# A nanobody against an acidic, partly hydrophobic protein surface

How does a protein grip a surface that mixes oil with negative charge? On this site, hydrophobic side chains lay among aspartates and glutamates, along with stretches of exposed backbone. Covering the hydrocarbon means displacing water, and any polar group that loses its water needs a new partner.

The target was a sequence from Alphaproteobacteria annotated as argininosuccinate lyase, possibly just one domain of it, and the binder was a nanobody. All the structures were computed, and every verdict on binding came from a prediction of the interface rather than from an experiment.

Target sequence: MKKLLPAASAAALLAFQAPAFAEDLDFLLVNESSADLVEFNVSPASSDSWEENLLDGGYLAPGYEIGVLIADGATTCVYDIRGGFSDGSEAEDFGLDLCELGEYTFTD

Starting nanobody: QVQLVESGGGLVQPGRSLRLSCAASGYTISGHTMAWYRQAPGKQRELVASINPGNIALYADSVKGRFTISRDNGKNTVYLQMNSLKPEDTAVYYCNVPSEGYWGQGTQVTVSS

Computed backbone of the complex, before any changes:
């Protein structure tokens, strides 16, 4: 019955996509290192520079966590993350797929 | 002269909403991280939320999912939308430019039945 399948396909064509909204990305930042996190930077992977420090004037102690919301209007999933610590150390992670991560953890 | 002027505080019942505004003058916020802090009597000032120029925000665990920080660079203003307010949210709320150390005068939020 070829003619019935085209009618069903017309219903499937109602899968026309609404314009994709840029999704907000929500994840938990966890400090499981031995030092206070005192700097936190997040930038789209396409950017060659860091956005401003999100923790300026504050810190995230070892064993603590904080919520991160990316609502920059971008459709990209891919971001770079940097942490600066009270002992002078630094951690960077490039090319993270934040659409798939619910949590990012700094460790020693 | 740089001024940060908070407004929108008040007395509300638990479960209600308030929207705080922080209007900046003498300083252009568009390229800078902006933050809201709060201080309850007898407690240390704590970060509530911050937002960078790229609209990436941090939220304290105690407010995540209930509060939303936003900015309107055209109005040189930062907002804090506070939903599902609890008595624990009672505090003076301060707007802040962390990189410069500028602070507003604060606006009182009181959540009480």
């Amino acid at each position: 019955m070829k003619k019935l399948l085209p009618a069903a396909s017309a219903a499937a064509l109602l899968a026309f996509q609404a314009p994709a909204f840029a999704e907000d990305l929500d994840f938990l930042l966890v400090n499981e290192s031995s030092a206070d996190l005192v700097e936190f930077n997040v930038s789209p992977a396409s950017s060659d520079s860091w956005e401003e420090n999100l923790l300026d004037g504050g810190y995230l102690a070892p064993g603590y966590e904080i919520g991160v919301l990316i609502a920059d209007g971008a459709t990209t999933c891919v971001y770079d993350i940097r942490g600066g610590f009270s002992d002078g150390s630094e951690a960077e992670d490039f090319g993270l797929d934040l659409c798939e991560l619910g949590e990012y953890t700094f460790t020693d | 002269q740089v001024q940060l002027v908070e407004s929108g505080g008040g007395l509300v019942q638990p479960g209600r909403s308030l929207r705080l505004s922080c209007a900046a003058s003498g300083y252009t916020i568009s390229g800078h991280t902006m933050a809201w802090y709060r201080q309850a009597p007898g407690k240390q000032r704590e970060l509530v939320a911050s937002i960078n120029p790229g609209n990436i925000a941090l939220y304290a665990d105690s407010v995540k999912g209930r509060f939303t920080i936003s900015r309107d660079n055209g109005k040189n203003t930062v907002y804090l939308q506070m939903n599902s307010l609890k008595p624990e949210d009672t505090a003076v709320y301060y707007c802040n430019v962390p990189s410069e150390g500028y602070w507003g005068q604060g606006t009182q939020v009181t959540v009480s039945s």

Residues were numbered sequentially along each chain, with no antibody numbering scheme. In the starting model, the nanobody's CDR2 ran alongside a target strand, pairing backbone to backbone with the target's Gly67, Leu69 and Ala71. CDR1, CDR3 and part of the framework met the target's loop from Glu51 to Gly58. Each mutant was made from the best design so far, the parent, and compared with it.

## Along CDR2

We began with L58Y. The binder's Leu58 sat in a hydrophobic cluster formed by the target's Phe40, Leu54, Leu55, Ile66 and Val68. The mutant was expected to be a much weaker binder, and no reliable pose emerged. Tyrosine's rigid ring and polar hydroxyl were probably hard to accommodate among those side chains.

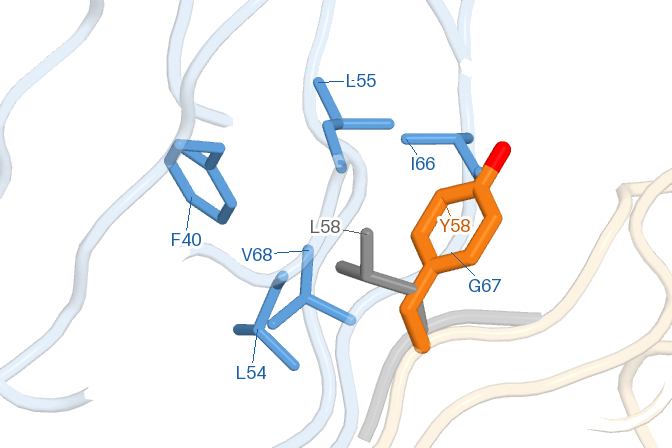
L58Y overlaid on the parent's pose near the target's Phe40, Leu54, Leu55, Ile66 and Val68, with the old side chain gray, the new one orange and target residues blue. In every panel, a dashed line is a polar contact in that particular model; the text counts only contacts that most of the models share.

L58G removed the side chain from that same cluster altogether. This was expected to reduce affinity sharply, and the model could not place the nanobody with confidence. Glycine would leave the hydrophobic surface uncovered, and it might also loosen the strand.

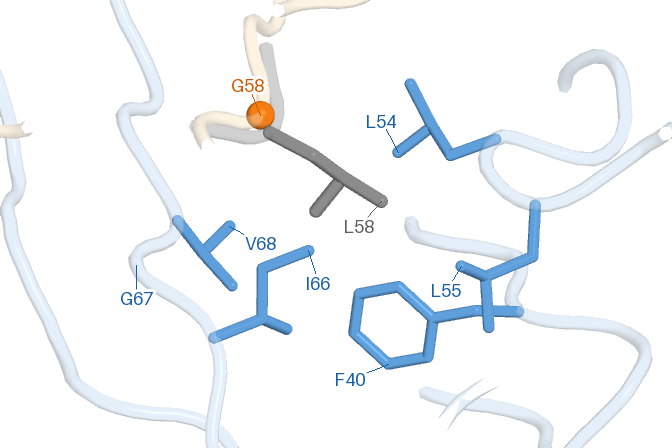
L58G overlaid on the parent's pose, with the target's Phe40, Leu54, Leu55, Ile66 and Val68.

L58M offered the cluster an unbranched, flexible hydrophobe of about leucine's size. A weaker binder was expected, though the loss was smaller than with tyrosine or glycine. The pose was again uncertain. Together, these mutants suggested that the pocket favored leucine's compact, branched shape as well as its hydrophobicity, and Leu58 stayed.

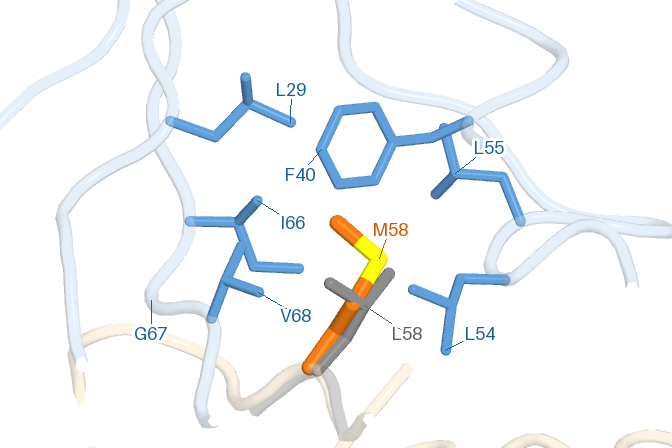
L58M among the target's Leu29, Phe40, Leu54, Leu55, Ile66 and Val68.

Next came N55Q. The binder's Asn55 made a backbone hydrogen bond with the target's Ala71 and rested against its Asp72. Affinity was expected to be essentially unchanged, so the parent was retained. Gln55 preserved both contacts, which suggested there was room for a slightly longer amide but nothing to gain from it.

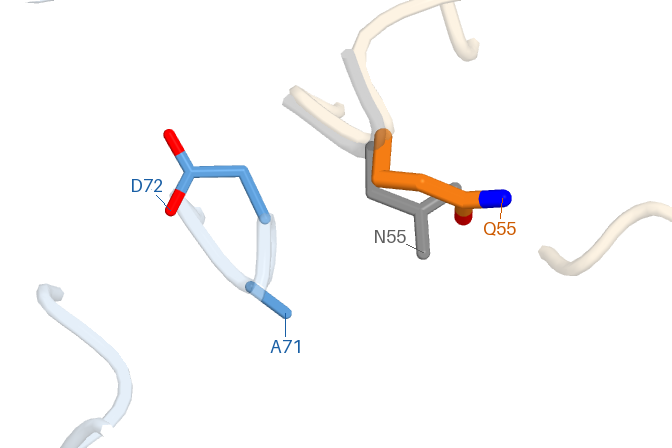
N55Q beside the target's Ala71 and Asp72.

Y59P changed a binder tyrosine that paired with the backbone of the target's Gly67 and lay against its Leu69. Here the expectation was a far weaker binder, with no trustworthy pose. Proline lacks an amide hydrogen and restricts the backbone, so it probably disrupted the pairing between the strands.

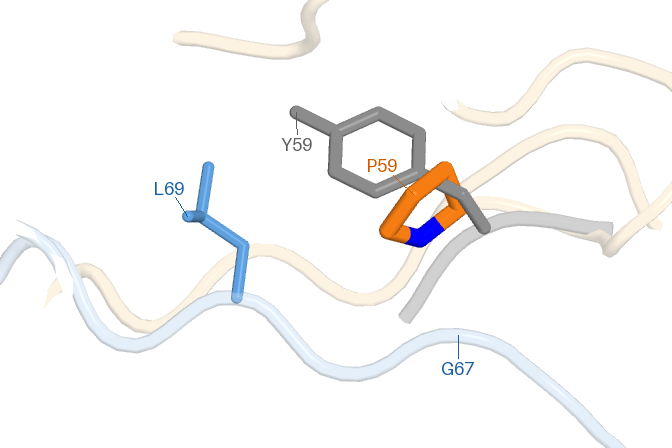
Y59P overlaid on the parent's pose, next to the target's Gly67 and Leu69.

S50G+N52S shortened two binder side chains facing the target's Leu54: Ser50 hydrogen-bonded to its backbone, and Asn52 leaned against it. The pair was expected to reduce affinity and left the pose unresolved. Losing the serine hydroxyl or the asparagine's packing could have been responsible, but the two could not be separated.

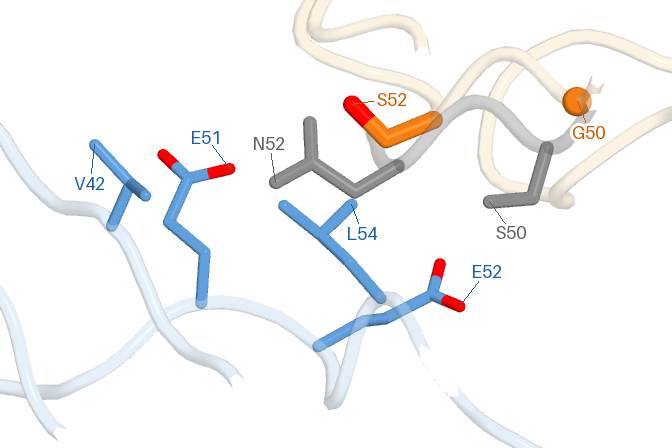
S50G+N52S near the target's Val42, Glu51, Glu52 and Leu54.

I56Y replaced the binder isoleucine that nestled against the target's Val42, Leu54 and Ile70. This mutant was expected to bind much more weakly, and it gave no dependable pose. As at binder position 58, the likely problem was a large ring in a space suited to an aliphatic side chain. The starting design remained the parent.

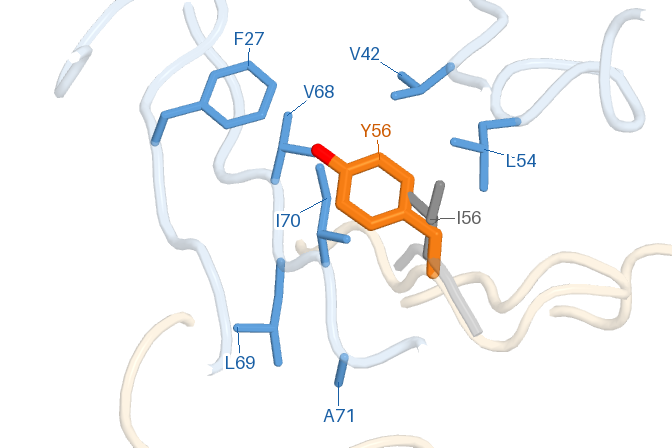
I56Y overlaid on the parent's pose, with the target's Phe27, Val42, Leu54, Val68, Leu69 and Ile70.

## The rim of the site

In CDR1, H32R replaced a histidine that only grazed the target's Glu52. The substitution was expected to enhance affinity, and the mutant became the parent. Arg32 formed a salt bridge with that glutamate. Arginine is longer than histidine and reliably positive, which plausibly turned a marginal contact into a useful one.

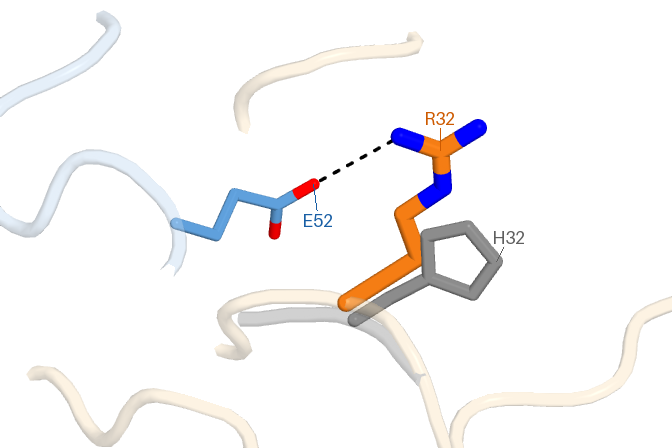
H32R next to the target's Glu52.

G54I+A57S changed two CDR2 residues. The binder's Gly54 had only brushed the target's Glu51 and Asp72, while its Ala57 paired with the backbone of the target's Leu69. A much stronger binder was expected, and both substitutions were carried forward with Arg32. Ile54 now packed against the target's Pro44 and Glu51. Ser57 kept the strand pairing and added a side-chain hydrogen bond to the backbone of the target's Leu69. Extra buried surface and an extra polar contact could each have helped, and neither substitution was tried alone.

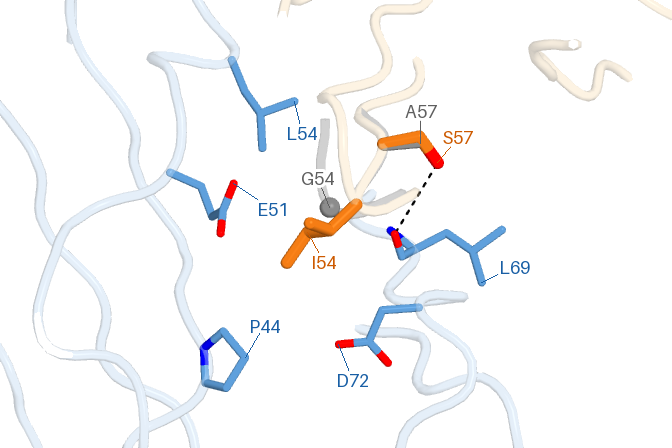
G54I+A57S with the target's Pro44, Glu51, Leu54, Leu69 and Asp72.

N55K+S99N combined substitutions in CDR2 and CDR3. In this parent, Asn55 held its backbone bond to the target's Ala71, and Ser99 lay at the fringe of the target's Glu52 and Asp56. The combination was expected to reduce affinity and was dropped. Lys55 kept the backbone bond but formed no salt bridge with the target's nearby Asp72, and Asn99 retained only a glancing contact with the target's Asp56. These small differences did not explain the loss.

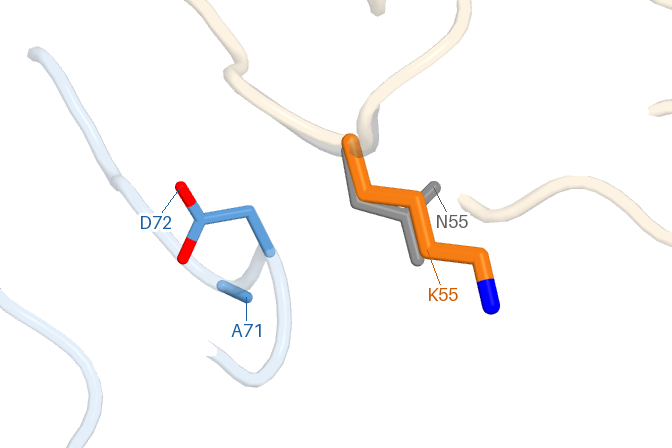
The N55K substitution beside the target's Ala71 and Asp72.

## Facing the target's loop

S50G+N52K returned to the binder's serine and asparagine, which respectively hydrogen-bonded to and packed against the target's Leu54. This mutant was expected to be a far weaker binder, and its pose could not be established. Both double mutants at these positions lacked the Ser50 hydroxyl, making it a reasonable suspect, but both also replaced Asn52. A charged lysine may have been a poor neighbor for the target's leucine.

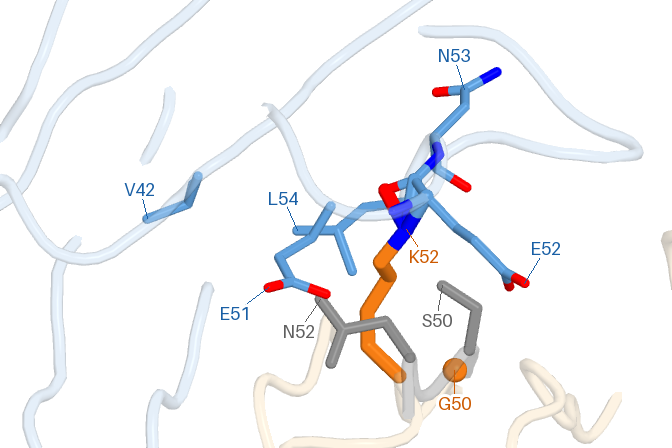
S50G+N52K near the target's Val42, Glu51, Glu52, Asn53 and Leu54.

S50R exchanged only the serine, with its hydrogen bond to the backbone of the target's Leu54. A steep fall in affinity was expected. Arg50 actually bonded to the backbone of the target's Leu54 and Asp56 and packed against its Leu55. However, the binder's framework residue Tyr37 lost its hydrogen bonds to the backbone of the target's Gly57 and Gly58. The bulky arginine seemed to make its own contacts at a neighbor's expense, so Ser50 stayed.

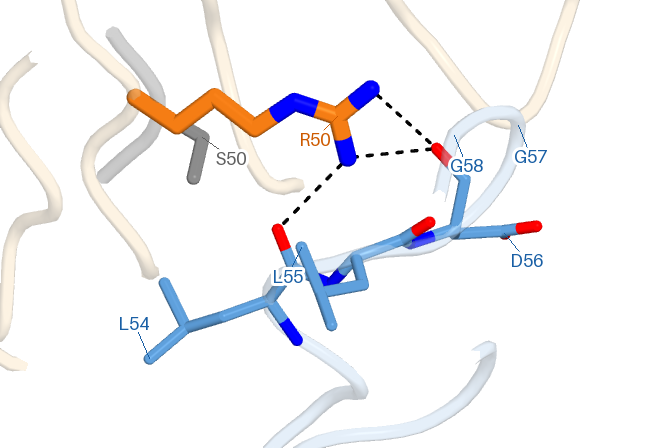
S50R along the target's Leu54, Leu55, Asp56, Gly57 and Gly58.

T33H altered a CDR1 threonine that lay against the target's Glu52 and hydrogen-bonded to it through both backbone and side chain. The mutant was expected to be a much weaker binder and was set aside. His33 kept the backbone bond, reached the backbone of the target's Asn53 and Leu54, and packed against its Leu54 and Asp56, but it gave up the side-chain bond to the glutamate. Threonine's small hydroxyl-bearing side chain apparently suited this spot better than a ring with wider reach.

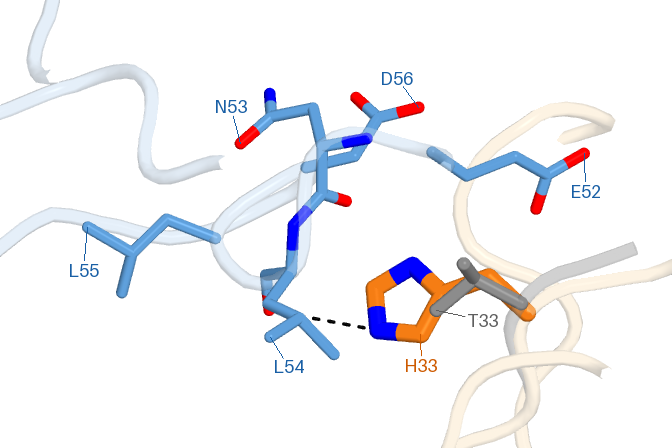
T33H beside the target's Glu52, Asn53, Leu54, Leu55 and Asp56.

## The ends of the paired strand

N55V put a branched hydrophobe where the binder's asparagine bonded to the backbone of the target's Ala71. It was expected to reduce affinity greatly, and the parent stood. Val55 kept the bond and even packed against that alanine, so the contacts did not account for the result. Since glutamine had been tolerated in the starting design, one possibility was that branching close to the backbone strained this turn of CDR2.

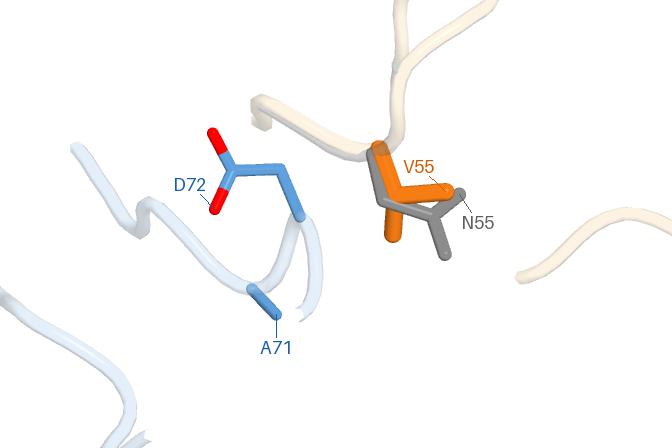
N55V next to the target's Ala71 and Asp72.

R32Y+N55G replaced both the binder arginine that bridged to the target's Glu52 and the asparagine paired with its Ala71. A considerably weaker binder was expected, and neither substitution was kept. Tyr32 made only a faint contact with the glutamate. Gly55 preserved the backbone bond, while the binder's Tyr37 lost its bond to the target's Gly58. The missing salt bridge fitted the earlier result with H32R, although a more flexible CDR2 could also have contributed.

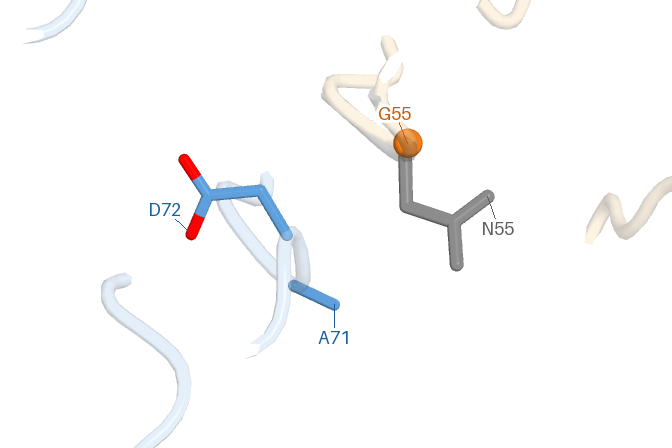
The N55G substitution beside the target's Ala71 and Asp72.

Y59R revisited the binder tyrosine that paired with the target's Gly67 and rested on its Leu69. This substitution was expected to enhance affinity, and it was adopted. Arg59 kept both contacts and added a salt bridge to the target's Asp26, which the binder's Lys64 also engaged. Unlike proline, arginine could maintain the strand pairing, and its long side chain probably served to cover the leucine while delivering a charge to the aspartate.

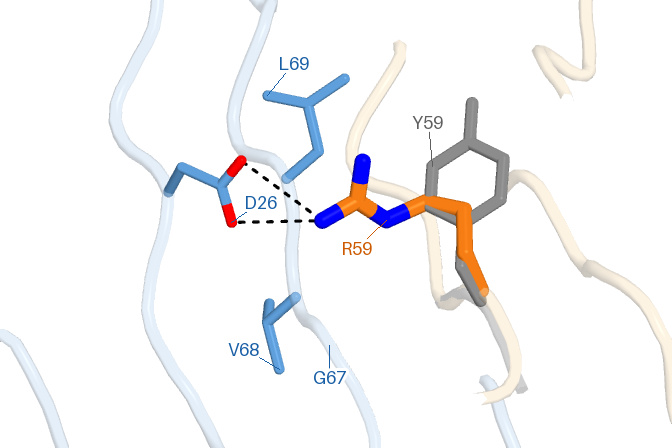
Y59R with the target's Asp26, Gly67, Val68 and Leu69.

## The whole interface

The best design carried H32R+G54I+A57S+Y59R. It had a confidently predicted interface and was expected to be a much stronger binder than the starting nanobody.

Final nanobody: QVQLVESGGGLVQPGRSLRLSCAASGYTISGRTMAWYRQAPGKQRELVASINPINISLRADSVKGRFTISRDNGKNTVYLQMNSLKPEDTAVYYCNVPSEGYWGQGTQVTVSS

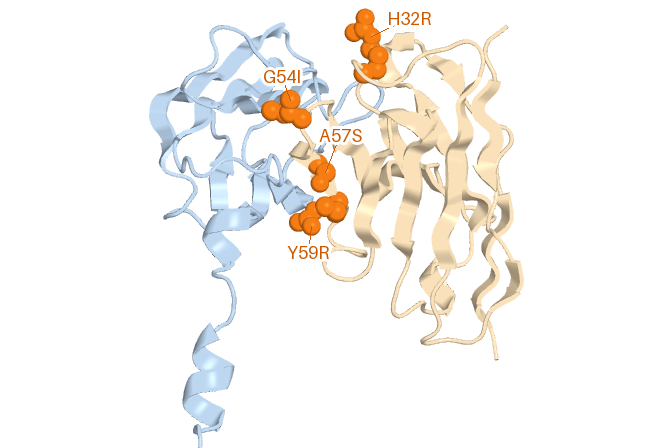
The final complex, with the target pale blue, the binder pale orange and the side chains that differ from the start as orange spheres.

So what did this target want? The predictions favored a CDR2 whose backbone paired with the target's Ala71, Leu69 and Gly67, through binder positions 55, 57 and 59. They favored branched aliphatic side chains, the binder's Ile56 and Leu58, against the hydrophobic patch around the target's Leu54. The binder's Ile54 and Ser57 were favored as a pair, although the serine's extra hydrogen bond was not seen in the final model.

Along the target's loop, the predictions favored keeping the binder's small hydroxyl residues, Thr33 and Ser50, together with Asn52 and the backbone bonds made by Tyr37. An amide suited binder position 55. At the rim, arginine was favored where it could reach a carboxylate: from binder position 32 to the target's Glu52, and from 59 to its Asp26. The binder's Asp61 remained close to the like-charged target Glu65 and was never varied.

On the binder, the predictions argued against tyrosine at 56 or 58, glycine or methionine at 58, proline at 59, valine at 55, and histidine at 33 or arginine at 50. Even on this acidic surface, added positive charge was favored only where it found a partner and left the existing hydrogen bonds in place.